The target is the circularly permuted BMC domain of PduB, a bacterial microcompartment shell protein from Salmonella typhimurium.

Target sequence: EFVGTAIGDTLGLVIANVDTALLDAMKLEKRYRSIGILGARTGAGPHIMAADEAVKATNTEVVSIELPRDTKGGAGHGSLIILGGNDVSDVKRGIEVALKELDRTF

Starting antibody Fv, numbered sequentially along each chain: VH: QVQLVESGGGVVRPGRSLRLSCAASGFTFSSYNMNWVRQAPGKGLEWVAYIRDDGRYKYYRDSVKGRFTISRDDSKNTLYLQMNSLRTEDTAVYYCARNNNEHLVYGSGIFGMDVWGLGTTVTVSS VL: DIVMTQSPLSLSVTPGEPASISCRSSQSPPFENLHLFLDWYLQKPGHSPQLLIYLLVIRFSGVPDRFSGSGSGTEYTLKISRVEAEDVGVYYCMQAWFDSATFGQGTKLEIK

The two are predicted to dock like this:
Amino acid sequence: EFVGTAIGDTLGLVIANVDTALLDAMKLEKRYRSIGILGARTGAGPHIMAADEAVKATNTEVVSIELPRDTKGGAGHGSLIILGGNDVSDVKRGIEVALKELDRTF
Amino acid sequence: QVQLVESGGGVVRPGRSLRLSCAASGFTFSSYNMNWVRQAPGKGLEWVAYIRDDGRYKYYRDSVKGRFTISRDDSKNTLYLQMNSLRTEDTAVYYCARNNNEHLVYGSGIFGMDVWGLGTTVTVSS
Amino acid sequence: DIVMTQSPLSLSVTPGEPASISCRSSQSPPFENLHLFLDWYLQKPGHSPQLLIYLLVIRFSGVPDRFSGSGSGTEYTLKISRVEAEDVGVYYCMQAWFDSATFGQGTKLEIK
């Protein structure tokens, strides 16, 4: 059975000057000053490629990847990727690169 | 000042239609995802529908799918809700609400409804 | 649909004392970090709702730091460290982990 996500089709967020409360809620190391959150309804391969292209092109790291799971009835619920970095411009560019790799445009 | 103003509410019989409007001002309407949220008399909040800033993605609560259509006209800074086949359980105050977009680079998000209208009342009764 | 169940449904608090409102979901988000898409709203008597907290922990502009959000899995909490008279109203959580959103049924906060 299909289980959609809050992200719907595609979502790209960038949070500058991340509060430690948010990092704690995400269970992330407190060394990032900016984070990017990318969600999309596509298969695991495209997400991994998008994450790889983002970190190759920018001074960012893949902090977390949650990939699609098998669901009865064929519908997936997407993936969620978190990028980390110190400069908000690097993180924003990383999200933009990843969105482009997923055939999502601005 | 940032403002949302709903209109188009009224009293109708079950099975009829109404079209709600929400006029936006004081911000760039085309940059914001938008929602309709309703509240029956003496009851809690109930999310109804969502539309992305480009109008290409729309989501509905299950009980209104196939009956209600959310739409937007960015040239008029106006959000709409077309309500067909109205039922008594659709009786409520209907609010429009915009999603915060401070952190959004792209996409569909139904969070952070930071500006709300005053609501317009829809009553469905015999 | 995910059902959000709030407790308590009503509470009466002496000014200056803490208050805690919980929200339980009928299921966990499909990805752990989707729990971030959990908002809290306040509806003061006679007013439209207002945003308090979004993205689980982020206070909306102008919201006092005595309000804080937390949670994971199926359990979420709004805490008010010191309740003030202006905090009276009905509080709602809202989840948006799927292609729809649901509010909790609301918690009425009154001053004792």

All structures and binding outcomes here are computer predictions, not measurements.

## Variant 1

Heavy Ser108 grazes the target around Asp9, and light Trp97 hydrogen-bonds to target Ala6, backbone to backbone. How is a variant with heavy Ser108 to Met and light Trp97 to His predicted to fare against the starting design?

Result: Probably worse. Heavy Met108 meets target Ile7 and Gly12, but the pose shifts. Light His97 loses contact, and heavy His103 and Val105 lose their backbone bonds, which may outweigh the gain.

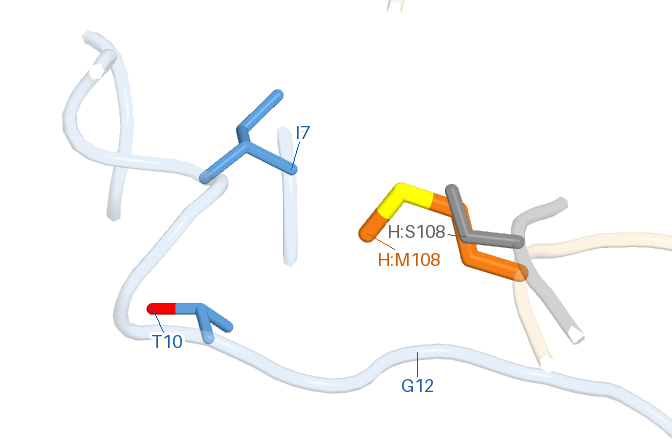
Heavy Ser108 (gray) to Met (orange) near target Ile7, Thr10 and Gly12 (blue), with the old binder overlaid on the new pose. Throughout, dashed lines are the polar contacts of just the one model drawn; the text goes by what most predictions agree on, which may be fewer bonds.

## Variant 2

Light Pro30 has no steady contact, light Glu32 salt-bridges target Lys27, and light Asn33 hydrogen-bonds target Glu66. With light Pro30 to Leu, Glu32 to Lys and Asn33 to Leu, does the predicted hold differ?

Result: Yes, it loosens. Light Leu30 touches target Pro68, and light Leu33 touches target Met26, Leu80 and Ile82. This nonpolar packing apparently cannot replace the lost salt bridge and side-chain hydrogen bond.

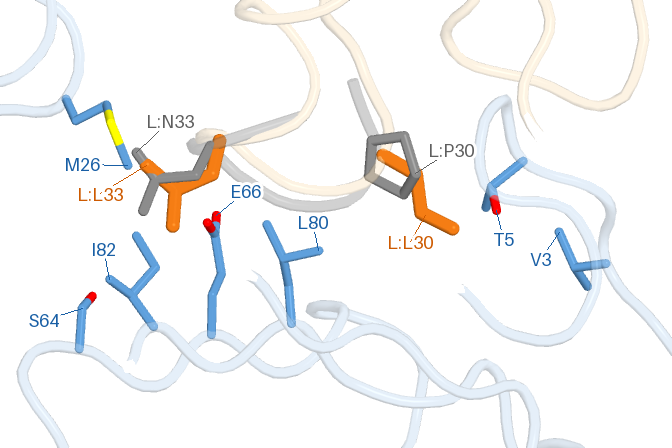
Light Asn33 to Leu and Pro30 to Leu, with target Met26, Glu66, Leu80 and Ile82.

## Variant 3

Light Asn33 contacts target Glu66 and Ile82, while light Ala96 brushes target Ala6. Are light Asn33 to Leu and Ala96 to Ser a predicted help, a hindrance, or neither?

Result: Probably a hindrance. Light Ser96 adds no contact, and light Leu33 again trades a hydrogen bond for packing, hinting that polarity matters beside target Glu66.

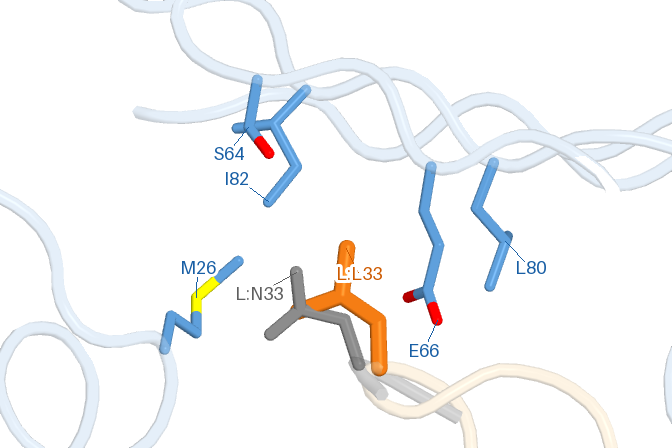
Light Asn33 to Leu near target Glu66, Leu80 and Ile82.

## Variant 4

Heavy His103 contacts target Val14 and Ile15, light Glu32 pairs with target Lys27, and light Trp97 bonds to target Ala6. Would heavy His103 to Leu with light Glu32 to Asp and Trp97 to Ile be expected to raise or lower binding?

Result: Lower it. Heavy Leu103 adds target Leu13, and light Asp32 switches its salt bridge to target Arg69. Light Ile97 loses contact and the pose shifts, as in Variant 1, so removing the tryptophan may contribute.

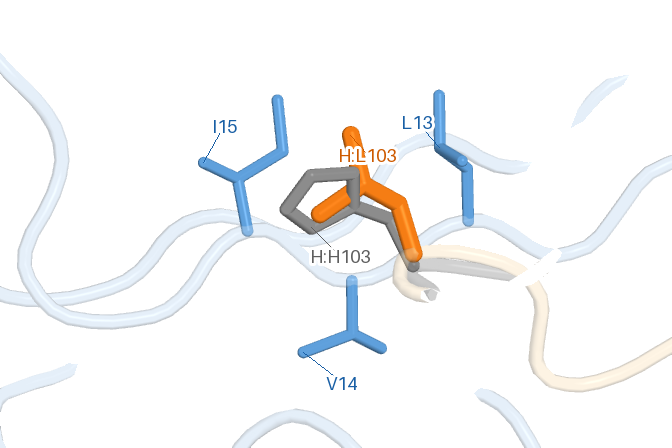
Heavy His103 to Leu beside target Leu13, Val14 and Ile15.

## Variant 5

Heavy Arg56 and light Pro30 lack steady contacts, and heavy Ser108 only skims the target. What happens to predicted affinity with heavy Arg56 to Ser, heavy Ser108 to Thr and light Pro30 to Gly?

Result: It rises, and all three changes carry forward. In a shifted pose, heavy Thr108 hydrogen-bonds target Asp9 and the Thr10 backbone, light Gly30 bonds to the target Arg69 backbone, and heavy Ser56 stays unengaged. Threonine's preference for strands and glycine's flexibility may encourage these bonds, though neither is tested alone.

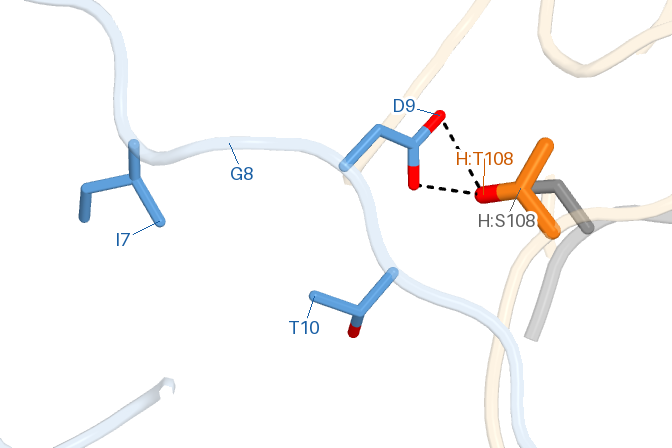
Heavy Ser108 to Thr beside target Ile7 through Thr10.

## Variant 6

Heavy Val105 nestles against target Gly12, Val14, Ile95 and Leu99, and light Val57 touches target Leu22. Is a variant with heavy Val105 to Ile and light Val57 to Met predicted to be stronger or weaker than the best design so far?

Result: Slightly stronger, so both changes stay. Heavy Ile105 adds target Lys92, and light Met57 adds target Ala21. The larger nonpolar side chains plausibly fit these helical surfaces more fully.

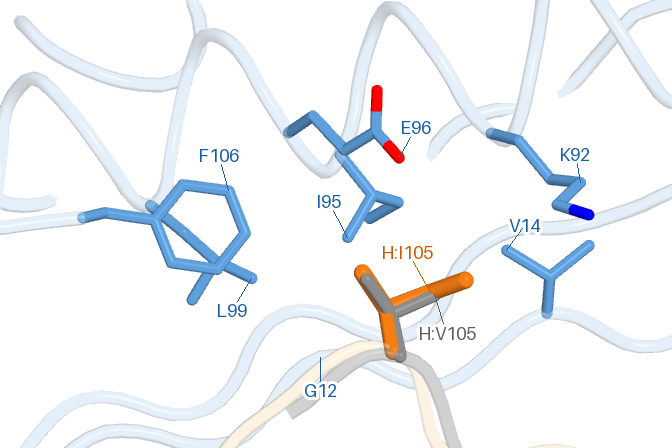
Heavy Val105 to Ile among target Val14, Lys92, Ile95 and Leu99.

## Variant 7

Heavy Arg52 salt-bridges target Asp9, and light His35 hydrogen-bonds the target Ala25 backbone. How are heavy Arg52 to Gln and light His35 to Met predicted to fare against the best design so far?

Result: About equally, and neither is adopted. The pose shifts, heavy Gln52 loses contact, and light Met35 only grazes target Ala25 and Met26. Neither polar interaction seems essential.

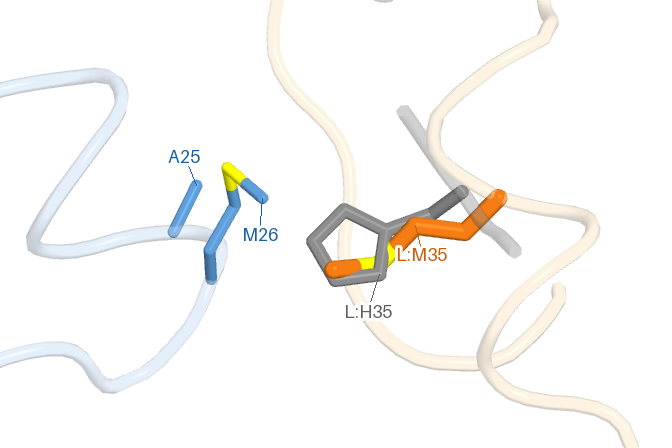
Light His35 to Met beside target Ala25 and Met26.

## Variant 8

Heavy Phe111 rests on target Leu13, and light His35 bonds to target Ala25. With heavy Phe111 to Ile and light His35 to Phe, does the modelled hold differ?

Result: Yes, it weakens. Heavy Ile111 adds target Leu11, and light Phe35 lies against target Ala25 and Met26. The cost may be indirect, since heavy Tyr57 loses target Gly8 and light Leu36 loses target Ile37.

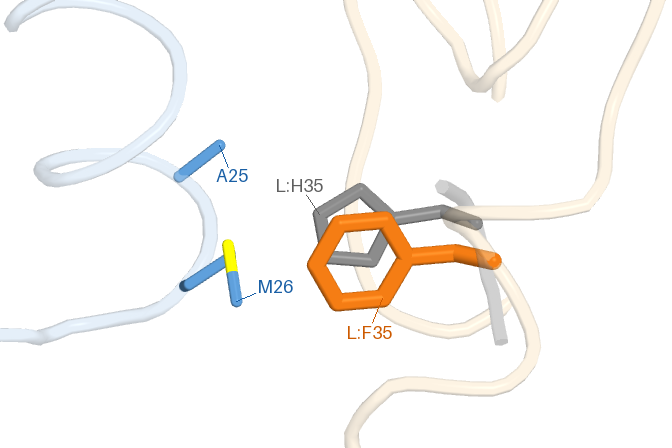
Light His35 to Phe beside target Ala25 and Met26.

## Variant 9

Light Asn33 touches target Met26, Glu66 and Ile82, while light Phe60 has no steady contact. Are light Asn33 to Arg and Phe60 to Ala a predicted help, a hindrance, or neither?

Result: Neither, really, and they are set aside. Light Arg33 hydrogen-bonds target Ser64 and the backbone of target Met26 and Lys27, perhaps offsetting its lost side-chain bond to target Glu66.

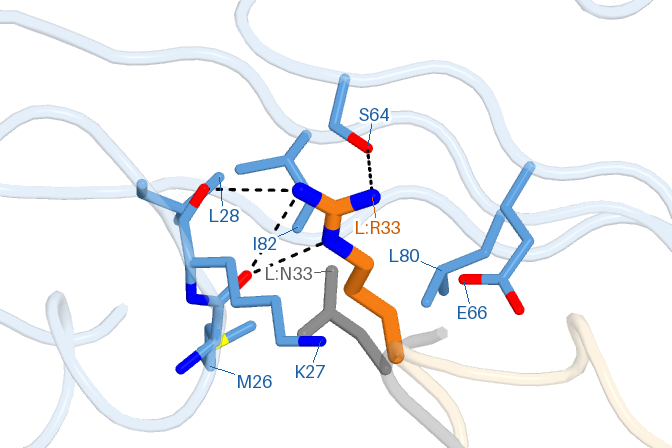
Light Asn33 to Arg near target Met26, Lys27, Ser64 and Glu66.

## Variant 10

Heavy Ile105 reaches target Lys92, Ile95 and Leu99, and heavy Thr108 bonds to target Asp9 and Thr10. Would heavy Ile105 to Val and Thr108 to Asp be expected to raise or lower binding?

Result: Lower it. The pose shifts, and heavy Val105 trades target Lys92 and Leu99 for Phe106. Heavy Asp108 still bonds to the target backbone, but its negative charge may be unwelcome beside target Asp9.

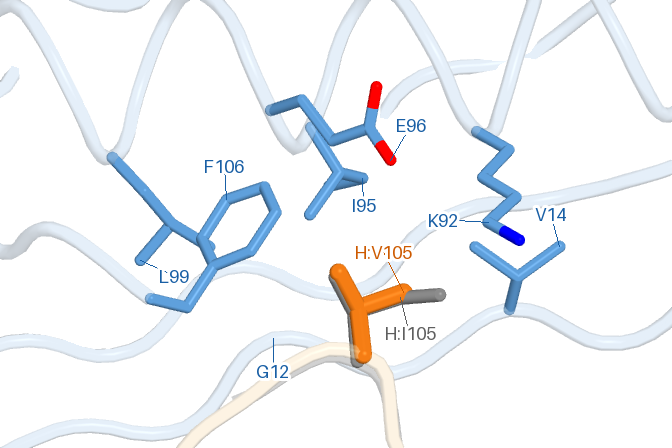
Heavy Ile105 to Val among target Lys92, Ile95, Leu99 and Phe106.

## Variant 11

Heavy Tyr106 bonds to the target Gly12 backbone and touches target Leu99, while light His35 bonds to target Ala25. What happens to computed affinity with heavy Tyr106 to Ser and light His35 to Met?

Result: It rises slightly, and both changes carry forward. Heavy Ser106 keeps only the backbone bond, suggesting the ring is dispensable, and light Met35 settles against target Ala25. The contacts do not clearly explain the gain.

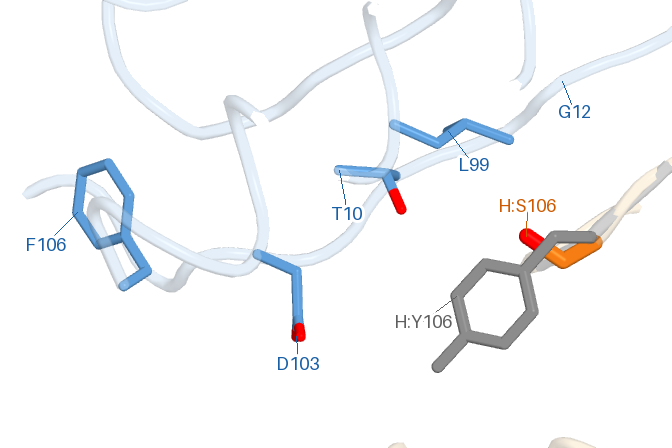
Heavy Tyr106 to Ser near target Thr10, Gly12 and Leu99.

## Variant 12

Light Glu32 now bonds only to target Glu66, through its own backbone, and light Met57 covers target Ala21 and Leu22. Do light Glu32 to Asp and Met57 to Leu give a stronger or weaker predicted binder?

Result: About on par, so neither stays. Light Leu57 covers the same residues. Light Asp32 salt-bridges target Arg69 but sits near the like charge of target Glu66, effects that may cancel.

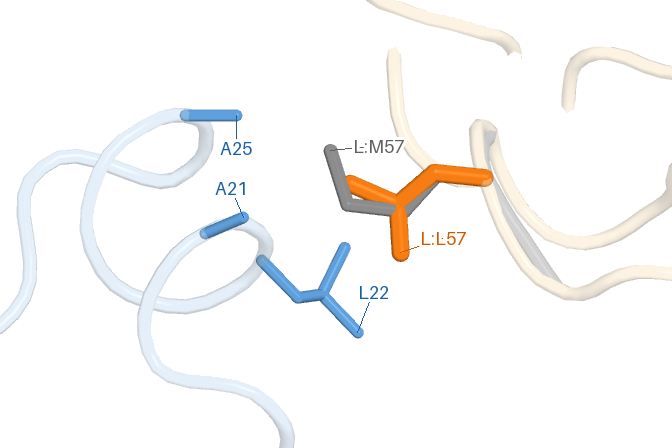
Light Met57 to Leu beside target Ala21, Leu22 and Ala25.

## Variant 13

Heavy Arg52 pairs with target Asp9, light Asn33 bonds to target Glu66, and light Leu56 touches target Leu22. How are heavy Arg52 to Tyr, light Asn33 to Tyr and light Leu56 to Tyr predicted to fare?

Result: Far worse. Both light tyrosines add contacts, but heavy Tyr52 replaces the salt bridge with a hydrogen bond, and heavy Tyr57 loses bonds to target Ile7 and Asp9. The combined bulk may disturb the fit, though the contacts hardly explain so large a drop.

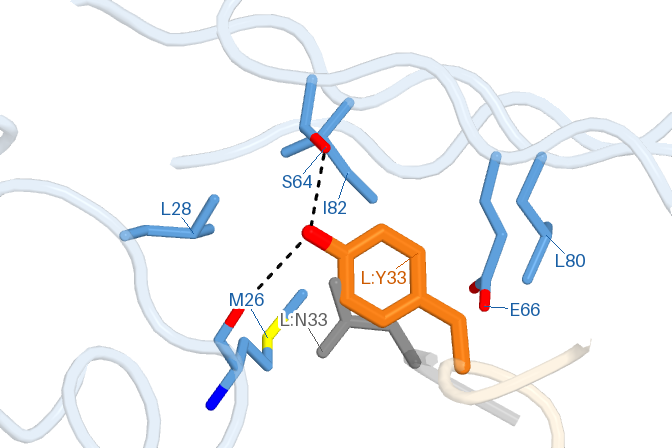
Light Asn33 to Tyr among target Met26, Ser64, Glu66, Leu80 and Ile82.

## Variant 14

Heavy Thr108 bonds to target Asp9 and Thr10, light Gly30 now only brushes the target around Pro68, and light Asp99 contacts target Arg41 and His77. With heavy Thr108 to Lys, light Gly30 to Lys and light Asp99 to Thr, does the predicted hold differ?

Result: Yes, it slips slightly. Light Lys30 gains a salt bridge to target Asp70, but heavy Lys108 and light Thr99 scarcely reach the target. Their lost hydrogen bonds likely outweigh the gain.

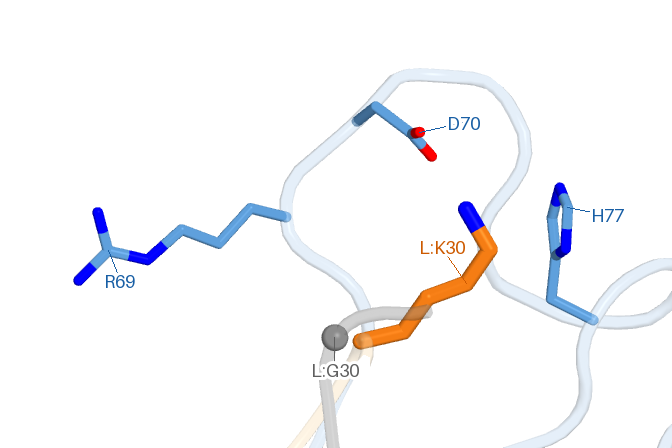
Light Gly30 to Lys near target Arg69, Asp70 and His77.

## Variant 15

Heavy Ile105 sits between target Val14 and the helix bearing target Leu99, and light Phe31 covers target Glu66 through Pro68, Gly78 and Ser79. Are heavy Ile105 to Trp and light Phe31 to Leu a predicted help, a hindrance, or neither?

Result: Neither, and they are not kept. Heavy Trp105 retains its backbone bond and still leans on the helix, while light Leu31 preserves most contacts. Both sites seem to tolerate other large hydrophobic residues.

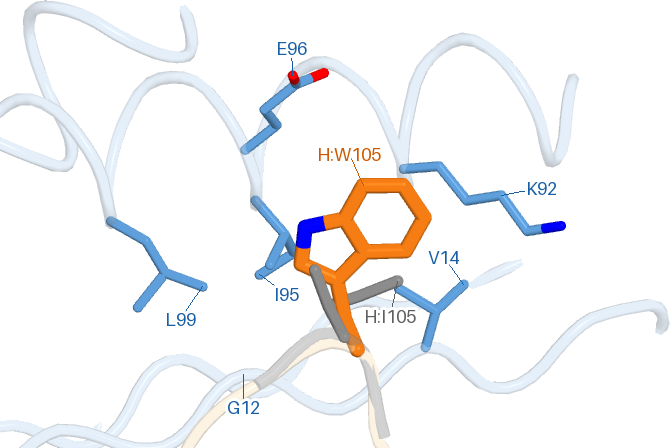
Heavy Ile105 to Trp near target Lys92, Ile95 and Glu96.

## Variant 16

Heavy His103 bonds to the target Val14 backbone, and light Asp99 contacts target Arg41 and His77. Would heavy His103 to Tyr and light Asp99 to Asn be expected to raise or lower binding?

Result: Neither, so the best design so far stands. Heavy Tyr103 keeps the backbone pairing and adds target Ile15, possibly compensating for light Asn99, which only grazes target Arg41.

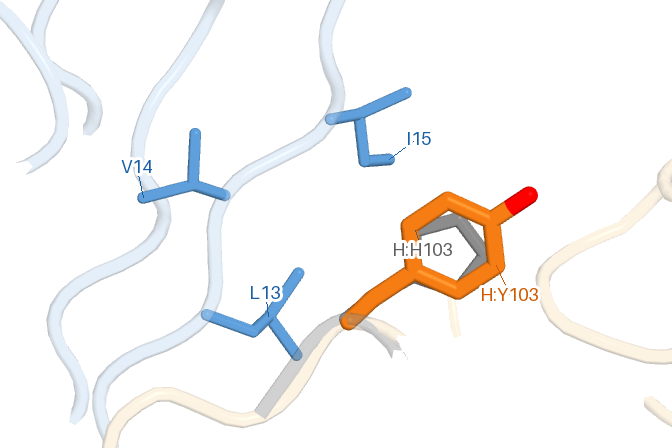
Heavy His103 to Tyr beside target Leu13, Val14 and Ile15.

## Variant 17

Heavy Ser106 bonds to target Gly12, and light Asn33 bonds to target Glu66 through both backbone and side chain. What happens to predicted affinity with heavy Ser106 to Val and light Asn33 to Pro?

Result: It falls. Heavy Val106 adds target Leu99, but light Pro33 and Glu32 lose their hydrogen bonds to target Glu66. A likely cause is that proline has no backbone NH to donate.

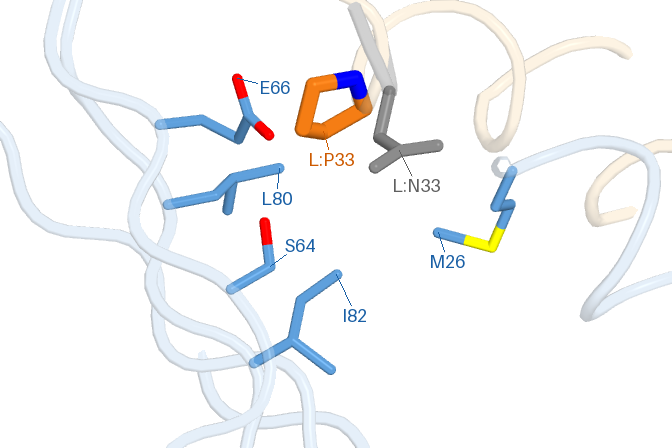
Light Asn33 to Pro near target Met26, Glu66 and Leu80.

## What the predictions favor

The best design overall carries heavy Arg56 to Ser, Val105 to Ile, Tyr106 to Ser and Ser108 to Thr, with light Pro30 to Gly, His35 to Met and Val57 to Met. It is predicted to bind far better than the starting design.

Final sequence: VH: QVQLVESGGGVVRPGRSLRLSCAASGFTFSSYNMNWVRQAPGKGLEWVAYIRDDGSYKYYRDSVKGRFTISRDDSKNTLYLQMNSLRTEDTAVYYCARNNNEHLISGTGIFGMDVWGLGTTVTVSS VL: DIVMTQSPLSLSVTPGEPASISCRSSQSPGFENLMLFLDWYLQKPGHSPQLLIYLLMIRFSGVPDRFSGSGSGTEYTLKISRVEAEDVGVYYCMQAWFDSATFGQGTKLEIK

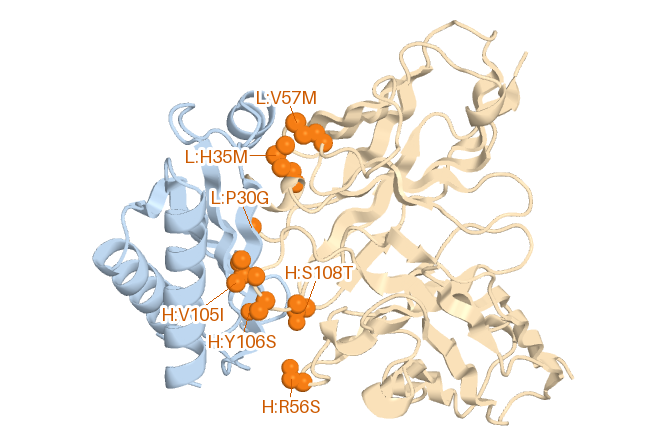
The final complex, with the target pale blue, the binder pale orange and the changed side chains as orange spheres.

The predictions favor a heavy CDR3 whose backbone pairs with the target strand at Thr10, Gly12 and Val14. They prefer a sizeable hydrophobic residue such as Ile at heavy 105 and Thr at heavy 108 beside target Asp9, while Ser suffices at heavy 106. Heavy Tyr57 and Tyr59 add hydrogen bonds around that same aspartate.

On the light chain, they favor hydrophobic side chains at 31, near target Leu67, and at 35 and 57, where Met meets the target helix spanning Ala21 to Ala25. Light 33 does best with Asn or Arg, both polar and able to keep the backbone bond to target Glu66.

They disfavor variants with Leu, Tyr or Pro at light 33, with Met, Asp or Lys at heavy 108, or without light Trp97. Every variant combines changes, so these preferences are inferences, but extra contacts alone repeatedly fail to improve predicted binding.